Researcher: A lone arginine stands among the acidic and hydrophobic residues of this site on an Lrp/AsnC family transcriptional regulator.

The target sequence is: MITGYRAIVDPAKLGLGITAHIRLRTSHAQLEQALALASRTPDITAIRRVTGEDCLLCDVHCSDARRLETIIDSLARFGPVTTALVLHDYSARALTPAPE

The starting minibinder, 91 residues long, is: SSKEIVEYYQYKFSRLQKYDRDLNLYKRLYNEVDRVLKMFERQIDELERQIAAEPSKKRLKELLAALRAKQIYEAMVVILLIQIRQIIRSQ

Computed backbone of the complex, before any changes:
Amino acid sequence: MITGYRAIVDPAKLGLGITAHIRLRTSHAQLEQALALASRTPDITAIRRVTGEDCLLCDVHCSDARRLETIIDSLARFGPVTTALVLHDYSARALTPAPE
Amino acid sequence: SSKEIVEYYQYKFSRLQKYDRDLNLYKRLYNEVDRVLKMFERQIDELERQIAAEPSKKRLKELLAALRAKQIYEAMVVILLIQIRQIIRSQ
């Protein structure tokens, strides 16, 4: 089932030259507040709840390092943050059905 | 080079985390890394000026690649500053 359509856009063409993945470890009590903040942050384009005890994984596309700093600082209020800066994107490929 | 400077300070930070937990050393490291950030910002400003004045498409492509590389190293330095700041504040 197809659930929607989206264009694949190079973020750099929108002035969004920094791509990063932020892992926030937070407490169970703060998770909803952290999620609400992340959801309101326009530079955060995807949010995933992942294993590792109340972790949110945030995809970030922003204009520059100072904006990245602001985003990280805002999330860090809810707990420890680990940031992986994306140096190169090797592929974003279409889904392939599992072999039968 | 920018790569060597960033790697040097990432190494210094990792050594402090592993072997030395002196708050004064972290504060000193923060100031050193902050000076690197300011230096990279000045270099980015200069590259932007060169790009704005560059008529050659070949030279412009080279300058844009240099700018992108410097912006990546700037972001790495920002991430490092945040890590150091978090440790200082947790003390």

How do they meet?

Modeller: All structures and binding outcomes here are computed, and none is measured. The binder's third helix lies against a target helix and the neighbouring strand. Binder Ala75, Val78, Ile79 and Ile82 supply nonpolar contacts, while its Arg85 forms salt bridges with target Glu69 and Asp73. From the binder's second helix, Glu41 pairs with that target arginine, Arg66.

Researcher: Can you tell me whether Glu41Tyr in the binder improves or worsens binding?

Modeller: It worsens predicted binding. Tyrosine rests against target Arg66 and hydrogen bonds to it, but the salt bridge is gone. A neutral ring is probably a poorer partner for arginine than a carboxylate. The starting design remains the running best.

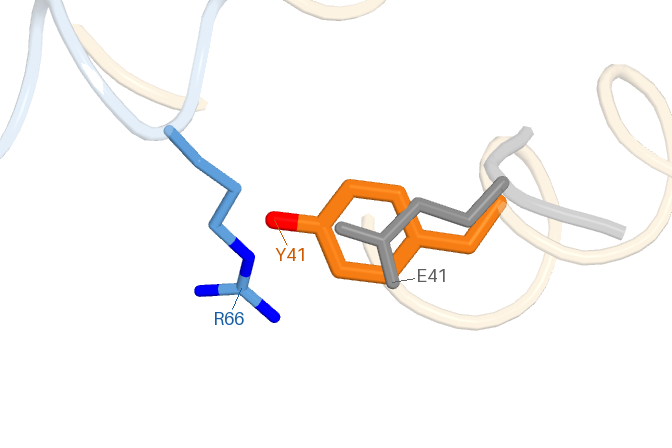
Glu41Tyr beside target Arg66, with the old side chain gray, the new one orange and target residues blue. Each close-up shows one of several predicted models, with close polar atoms joined by dashes; a bond that most other predictions lack is treated as absent in the text.

Researcher: How do Ile79Thr and Arg85Met together alter the way the binder recognises the target?

Modeller: Predicted recognition worsens greatly, and the binder has no reliable placement. Binder Ile79 originally touches target Leu68 and Thr83, and Arg85 pairs with target Glu69 and Asp73. Losing either nonpolar bulk or positive charge could be responsible. Neither change is kept.

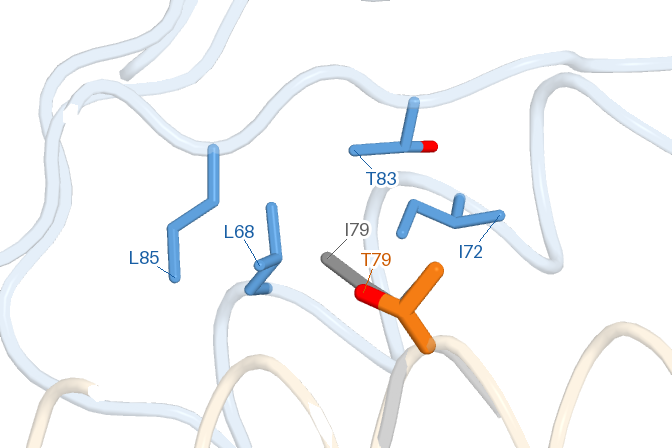
Ile79Thr laid onto the earlier design's pose, with target Leu68, Ile72, Thr83 and Leu85.

Researcher: I'd welcome your opinion on whether Gln71Leu with Gln86Lys pushes affinity up or down.

Modeller: Far down, by prediction, so both are dropped. On the third helix, Gln71 only grazes target Ile18, and Gln86 brushes target Ala76 and Val81. The variant cannot be placed with confidence, and such faint original contacts do not explain so large a loss.

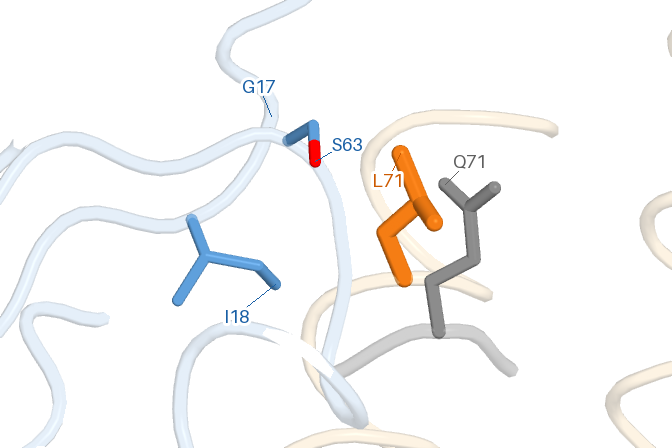
Gln71Leu with target Gly17, Ile18 and Ser63.

Researcher: Would the Glu74Ala variant bind less well than the running best?

Modeller: No, it is predicted to bind better, and becomes the running best. Glu74 lies against target Ala65, which alanine hardly reaches. Binder Glu41 now packs against target Arg66 and binder Ala75 against target Ile18, though binder Ile72 leaves target Leu85. Removing a long, acidic side chain may let the third helix settle more comfortably.

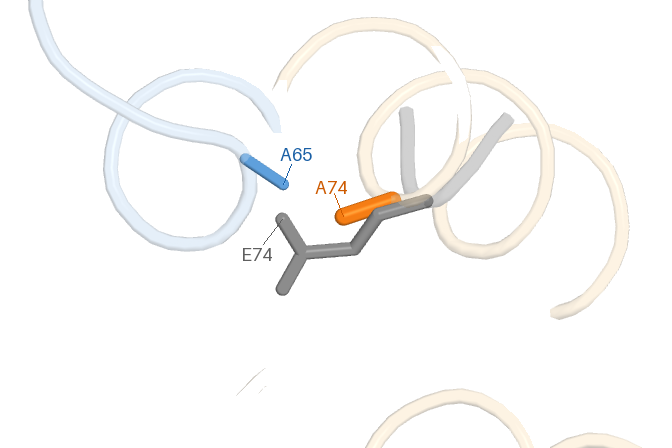
Glu74Ala beside target Ala65.

Researcher: Does Val78Lys improve or worsen binding?

Modeller: It worsens modelled binding greatly, so valine stays. Lysine keeps valine's contacts with target Ala65 and Glu69 and adds a salt bridge to the latter. Binder Ile79 gains target Leu85, but binder Leu37 and Glu41 stop packing against target Arg66. The longer side chain may disturb the fit by more than a charge pair repays.

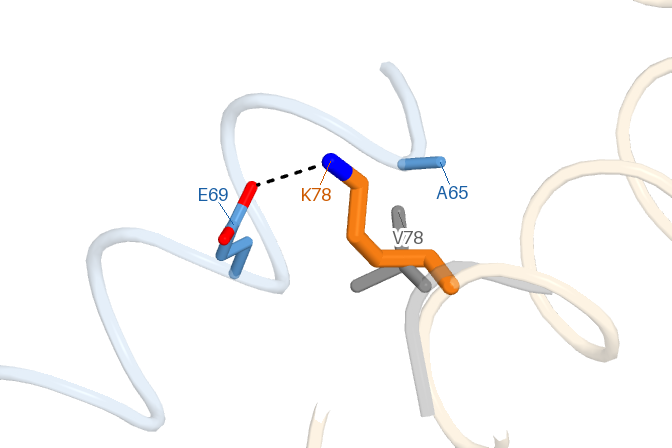
Val78Lys with target Ala65 and Glu69.

Researcher: How does Ala74Ile with Arg85His alter recognition?

Modeller: Computed recognition is far worse, with no dependable binding position, and the pair is discarded. Isoleucine adds bulk where alanine just brushes target Ala65. Histidine, shorter than arginine and mostly neutral, is unlikely to replace the salt bridges to target Glu69 and Asp73. This round cannot separate those effects.

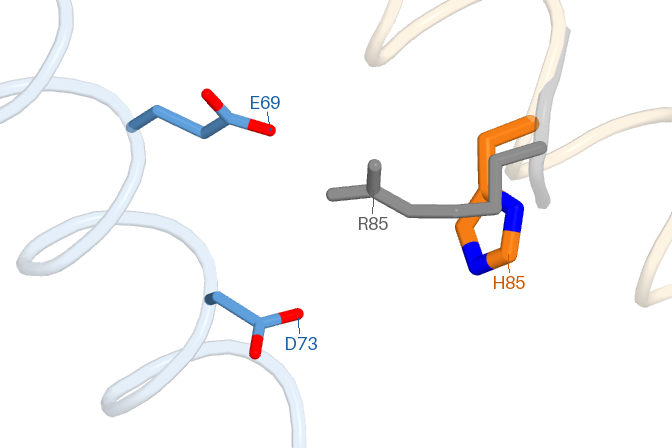
Arg85His with target Glu69 and Asp73.

Researcher: Do Ala75Tyr and Arg85Ala push affinity up or down?

Modeller: Expected affinity falls steeply, and the running best stands. Binder Ala75 fits against target Ile18 and Leu85, where a tyrosine ring may lack room, while alanine at 85 removes the charge facing target Glu69 and Asp73. No trustworthy arrangement emerges, so both explanations are inferences.

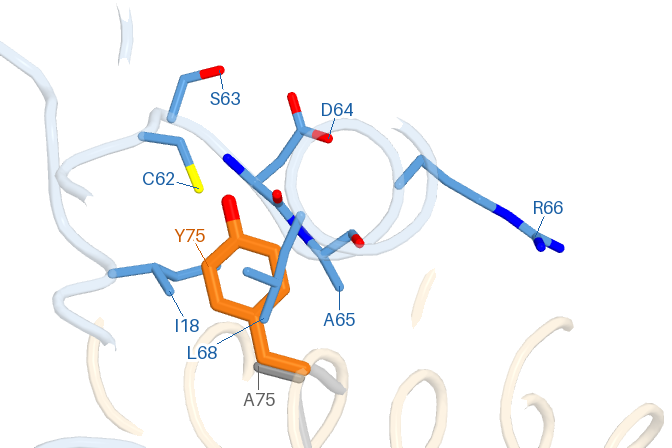
Ala75Tyr laid onto the earlier design's pose, with target residues including Ile18, Asp64, Ala65 and Leu68.

Researcher: Would a variant with Glu41Asp and Gln71Met bind less well than the running best?

Modeller: Yes, less well in the prediction, so neither carries forward. Aspartate retains the salt bridge to target Arg66 but loses glutamate's packing there, plausibly because it is shorter. Methionine trades faint contacts with target Ile18, Ser63, Asp64 and Ala65 for firmer ones with Pro11 and Leu16, and binder Arg68 also reaches Leu16. Either change could account for the loss.

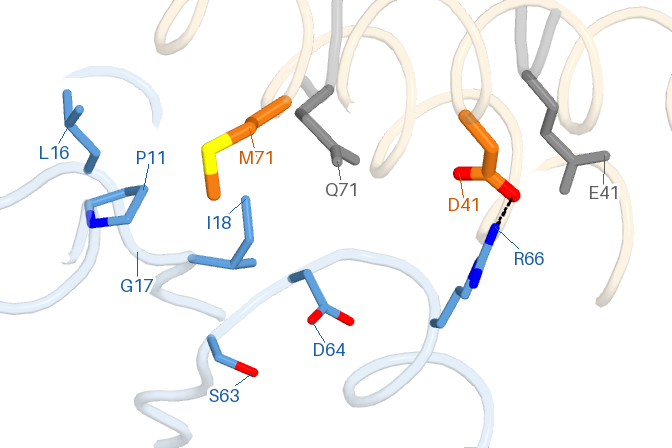
Gln71Met and Glu41Asp with target residues including Pro11, Leu16, Ile18 and Arg66.

Researcher: Can you tell me whether Ala74Leu with Arg85Leu improves or worsens binding?

Modeller: Predicted binding is far worse, and both are set aside. Binder Leu74 meets target Ala65 more fully than alanine, but leucine at 85 makes no lasting contact in place of the salt bridges. Packing also disappears between binder Leu37 and Glu41 and target Arg66, and between binder Ala75 and target Ile18. Lost charge and renewed crowding may both contribute.

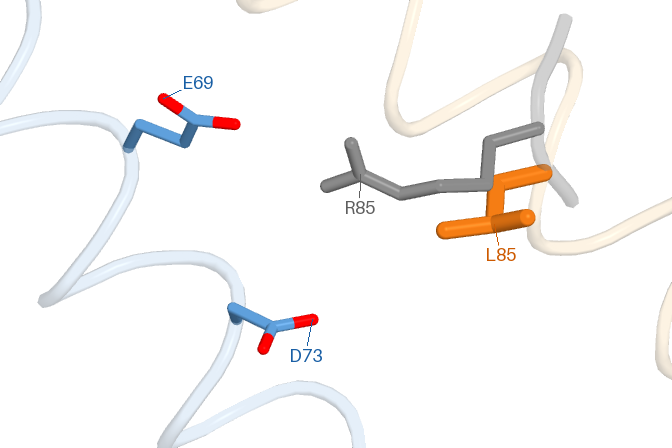
Arg85Leu with target Glu69 and Asp73.

Researcher: What do Ala75Lys and Ile79Val do to recognition?

Modeller: Modelled recognition deteriorates sharply, leaving the binder's position uncertain and the running best unchanged. Lysine brings length and charge to alanine's nonpolar spot by target Ile18 and Leu85. Valine shortens the side chain that reaches target Leu68 and Thr83. Either could spoil the fit.

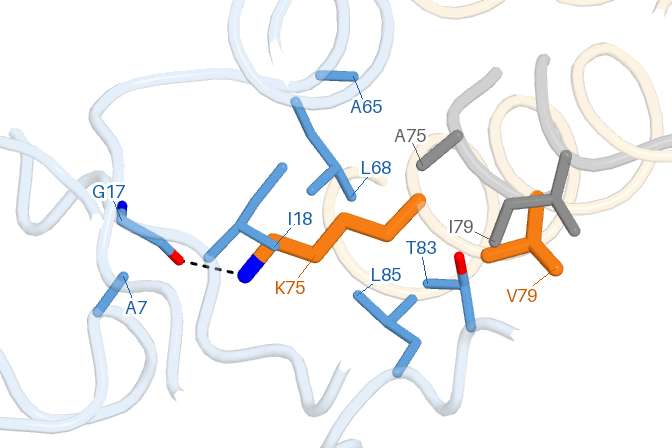
Ala75Lys and Ile79Val with target residues including Ile18, Leu68, Thr83 and Leu85.

Researcher: In your opinion, does Val78Leu move affinity up or down?

Modeller: Down, as computed, so valine is retained. Leucine still touches target Ala65 and Glu69 and also reaches Leu68, but binder Ile82 loses its contact with Glu69. Together with the lysine result, this suggests limited room at position 78, even for a hydrophobic side chain.

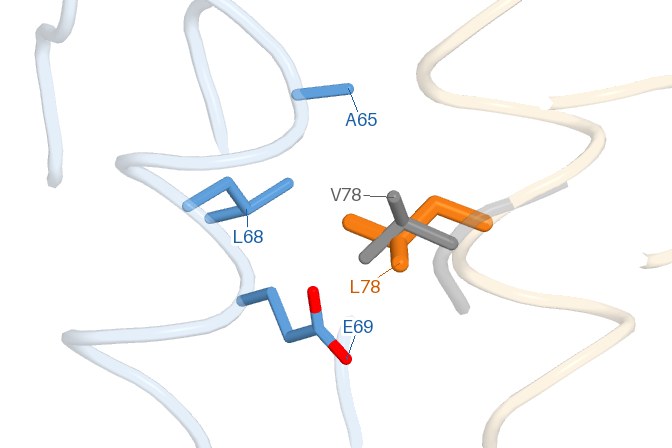
Val78Leu with target Ala65, Leu68 and Glu69.

Researcher: Would Arg68Gln with Ile82Asn bind less well than the running best?

Modeller: No, it is predicted to bind far better, and becomes the running best. Both changes lie on the third helix. Arg68 only skims target Ala12 and Gly17, whereas glutamine rests on Leu16 and hydrogen bonds to the Gly17 backbone. Asn82 keeps isoleucine's contact with target Ile72 but not Glu69.

The binder shifts, and its Gln86 gains a hydrogen bond to the backbone of target Val81. Binder Leu37, Ala75 and Val78 lose packing with target Arg66, Ile18 and Ala65 respectively, and binder Glu41 nears the like-charged target Glu69. Amides pairing with exposed backbone may outweigh those costs, but neither change can be credited alone.

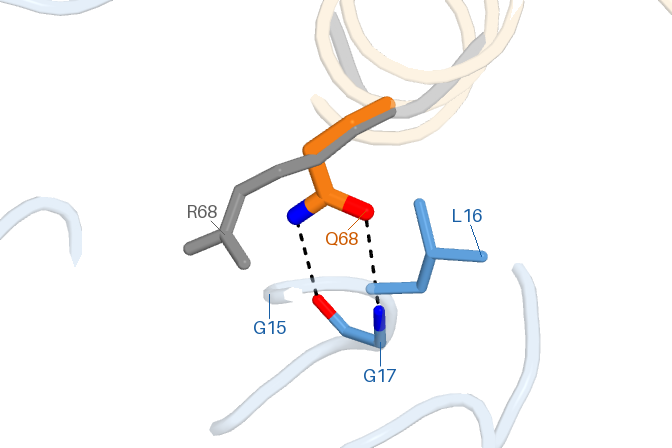
Arg68Gln with target Gly15, Leu16 and Gly17, the old binder laid onto the new pose.

Researcher: Do Ala75Val and Gln86Met improve or worsen binding?

Modeller: They worsen predicted binding and are not kept. Valine adds target Ile18, Ala65 and Leu68 to alanine's contact with Leu85. Methionine stays against target Pro80 and touches Val81, but loses glutamine's hydrogen bond to that backbone, which binder Asn82 now bonds to instead. The contacts give no clear explanation, though crowding or the missing amide might matter.

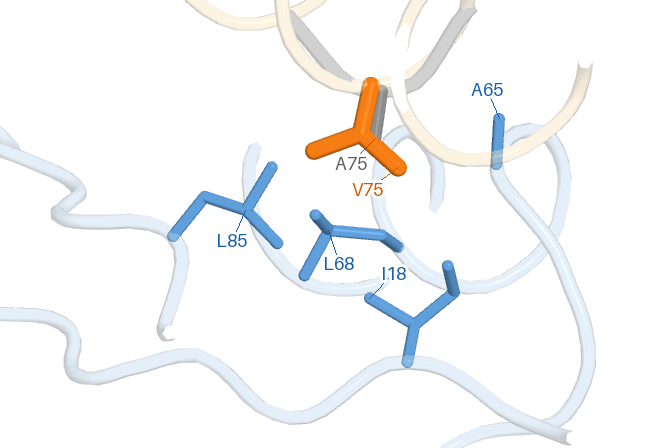
Ala75Val with target Ile18, Ala65, Leu68 and Leu85.

Researcher: How does Ile79Thr alone alter recognition?

Modeller: Predicted recognition becomes far worse, so isoleucine stays. Ile79 sits against Thr83 on the target strand. With threonine the binder docks differently, and that residue touches target Asp64 and hydrogen bonds to the Ala65 backbone. The larger, nonpolar side chain probably holds the helix in register, which also fits the earlier round containing this change.

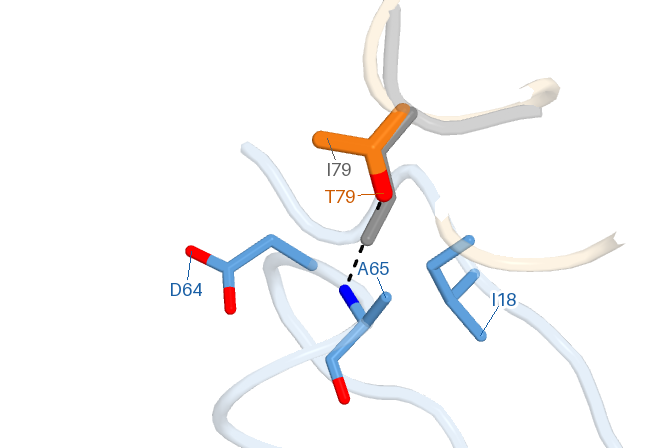
Ile79Thr with target Ile18, Asp64 and Ala65, the old binder laid onto the new pose.

Researcher: Does Lys3Arg push affinity up or down?

Modeller: Neither direction, the prediction suggests, and the running best stands. On the binder's first helix, neither residue holds a contact with the target. Binder Gln68 picks up target Gly15, without evident benefit.

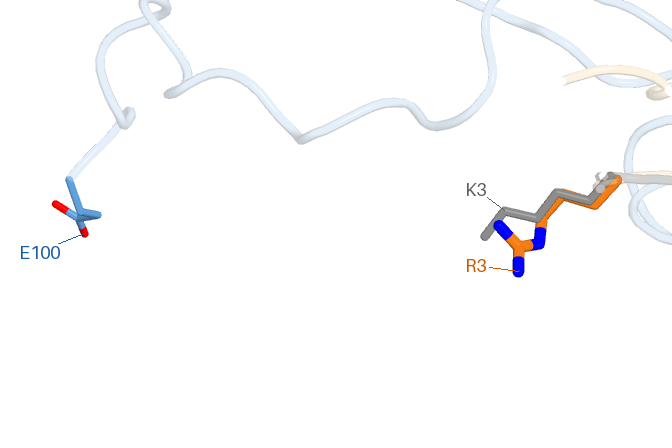
Lys3Arg with target Glu100.

Researcher: Would the Glu54Ala variant bind less well than the running best?

Modeller: No, it is expected to bind about as well, and is not carried forward. Neither glutamate nor alanine in this binder loop engages the target consistently, which probably explains the indifference.

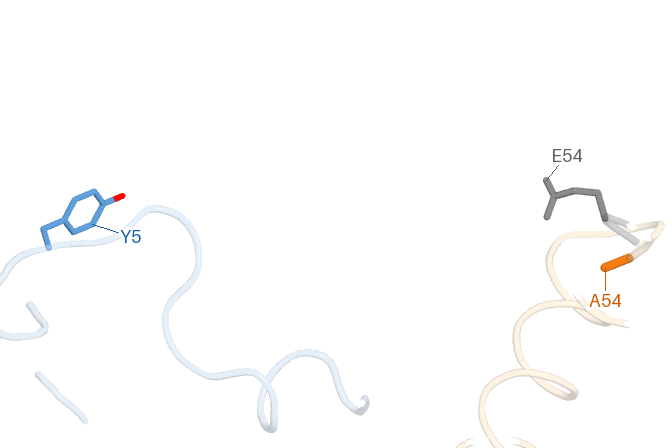
Glu54Ala with target Tyr5.

Researcher: Which design is best overall?

Modeller: The one carrying Glu74Ala, Arg68Gln and Ile82Asn, which has a confidently modelled interface and is predicted to bind far better than the start.

Its sequence is: SSKEIVEYYQYKFSRLQKYDRDLNLYKRLYNEVDRVLKMFERQIDELERQIAAEPSKKRLKELLAALQAKQIYAAMVVILLNQIRQIIRSQ

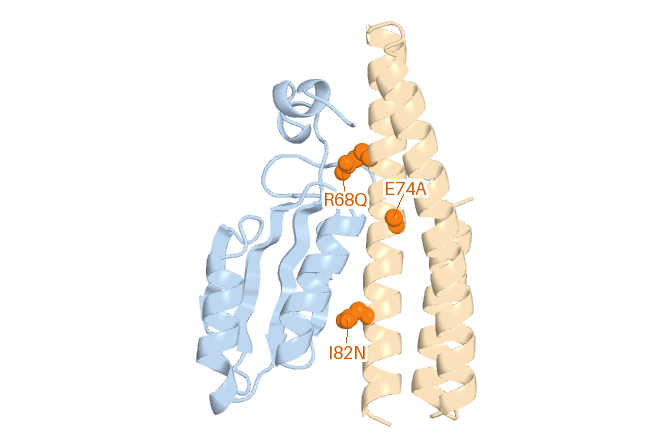
The whole final complex, with the target pale blue, the binder pale orange and side chains that differ from the start as orange spheres.

Researcher: What does this target want from a binder?

Modeller: The predictions favor a helix with a compact nonpolar centre. Binder Ile79 meets target Thr83, Val78 meets target Glu69, and Ala75 and Met76 cover target Leu85, with Met76 also reaching target Leu87. At binder position 74, alanine is preferred to glutamate.

Around that centre they favor amides. Binder Gln68, Gln71 and Gln86 hydrogen bond to the target backbone at Gly17, Ala65 and Val81 respectively, and binder Asn82 lies against target Ile72, though these preferences rest on paired changes. Complementary charges complete the interface, with binder Glu41 facing target Arg66 and binder Arg85 facing target Asp73.

In the binder, the predictions argue against tyrosine at 41, longer side chains at 78 and threonine at 79. Enlarging Ala75 or replacing Arg85 also fares badly, though always alongside another change. Extra contacts seem to help only when the rest of the helix still fits.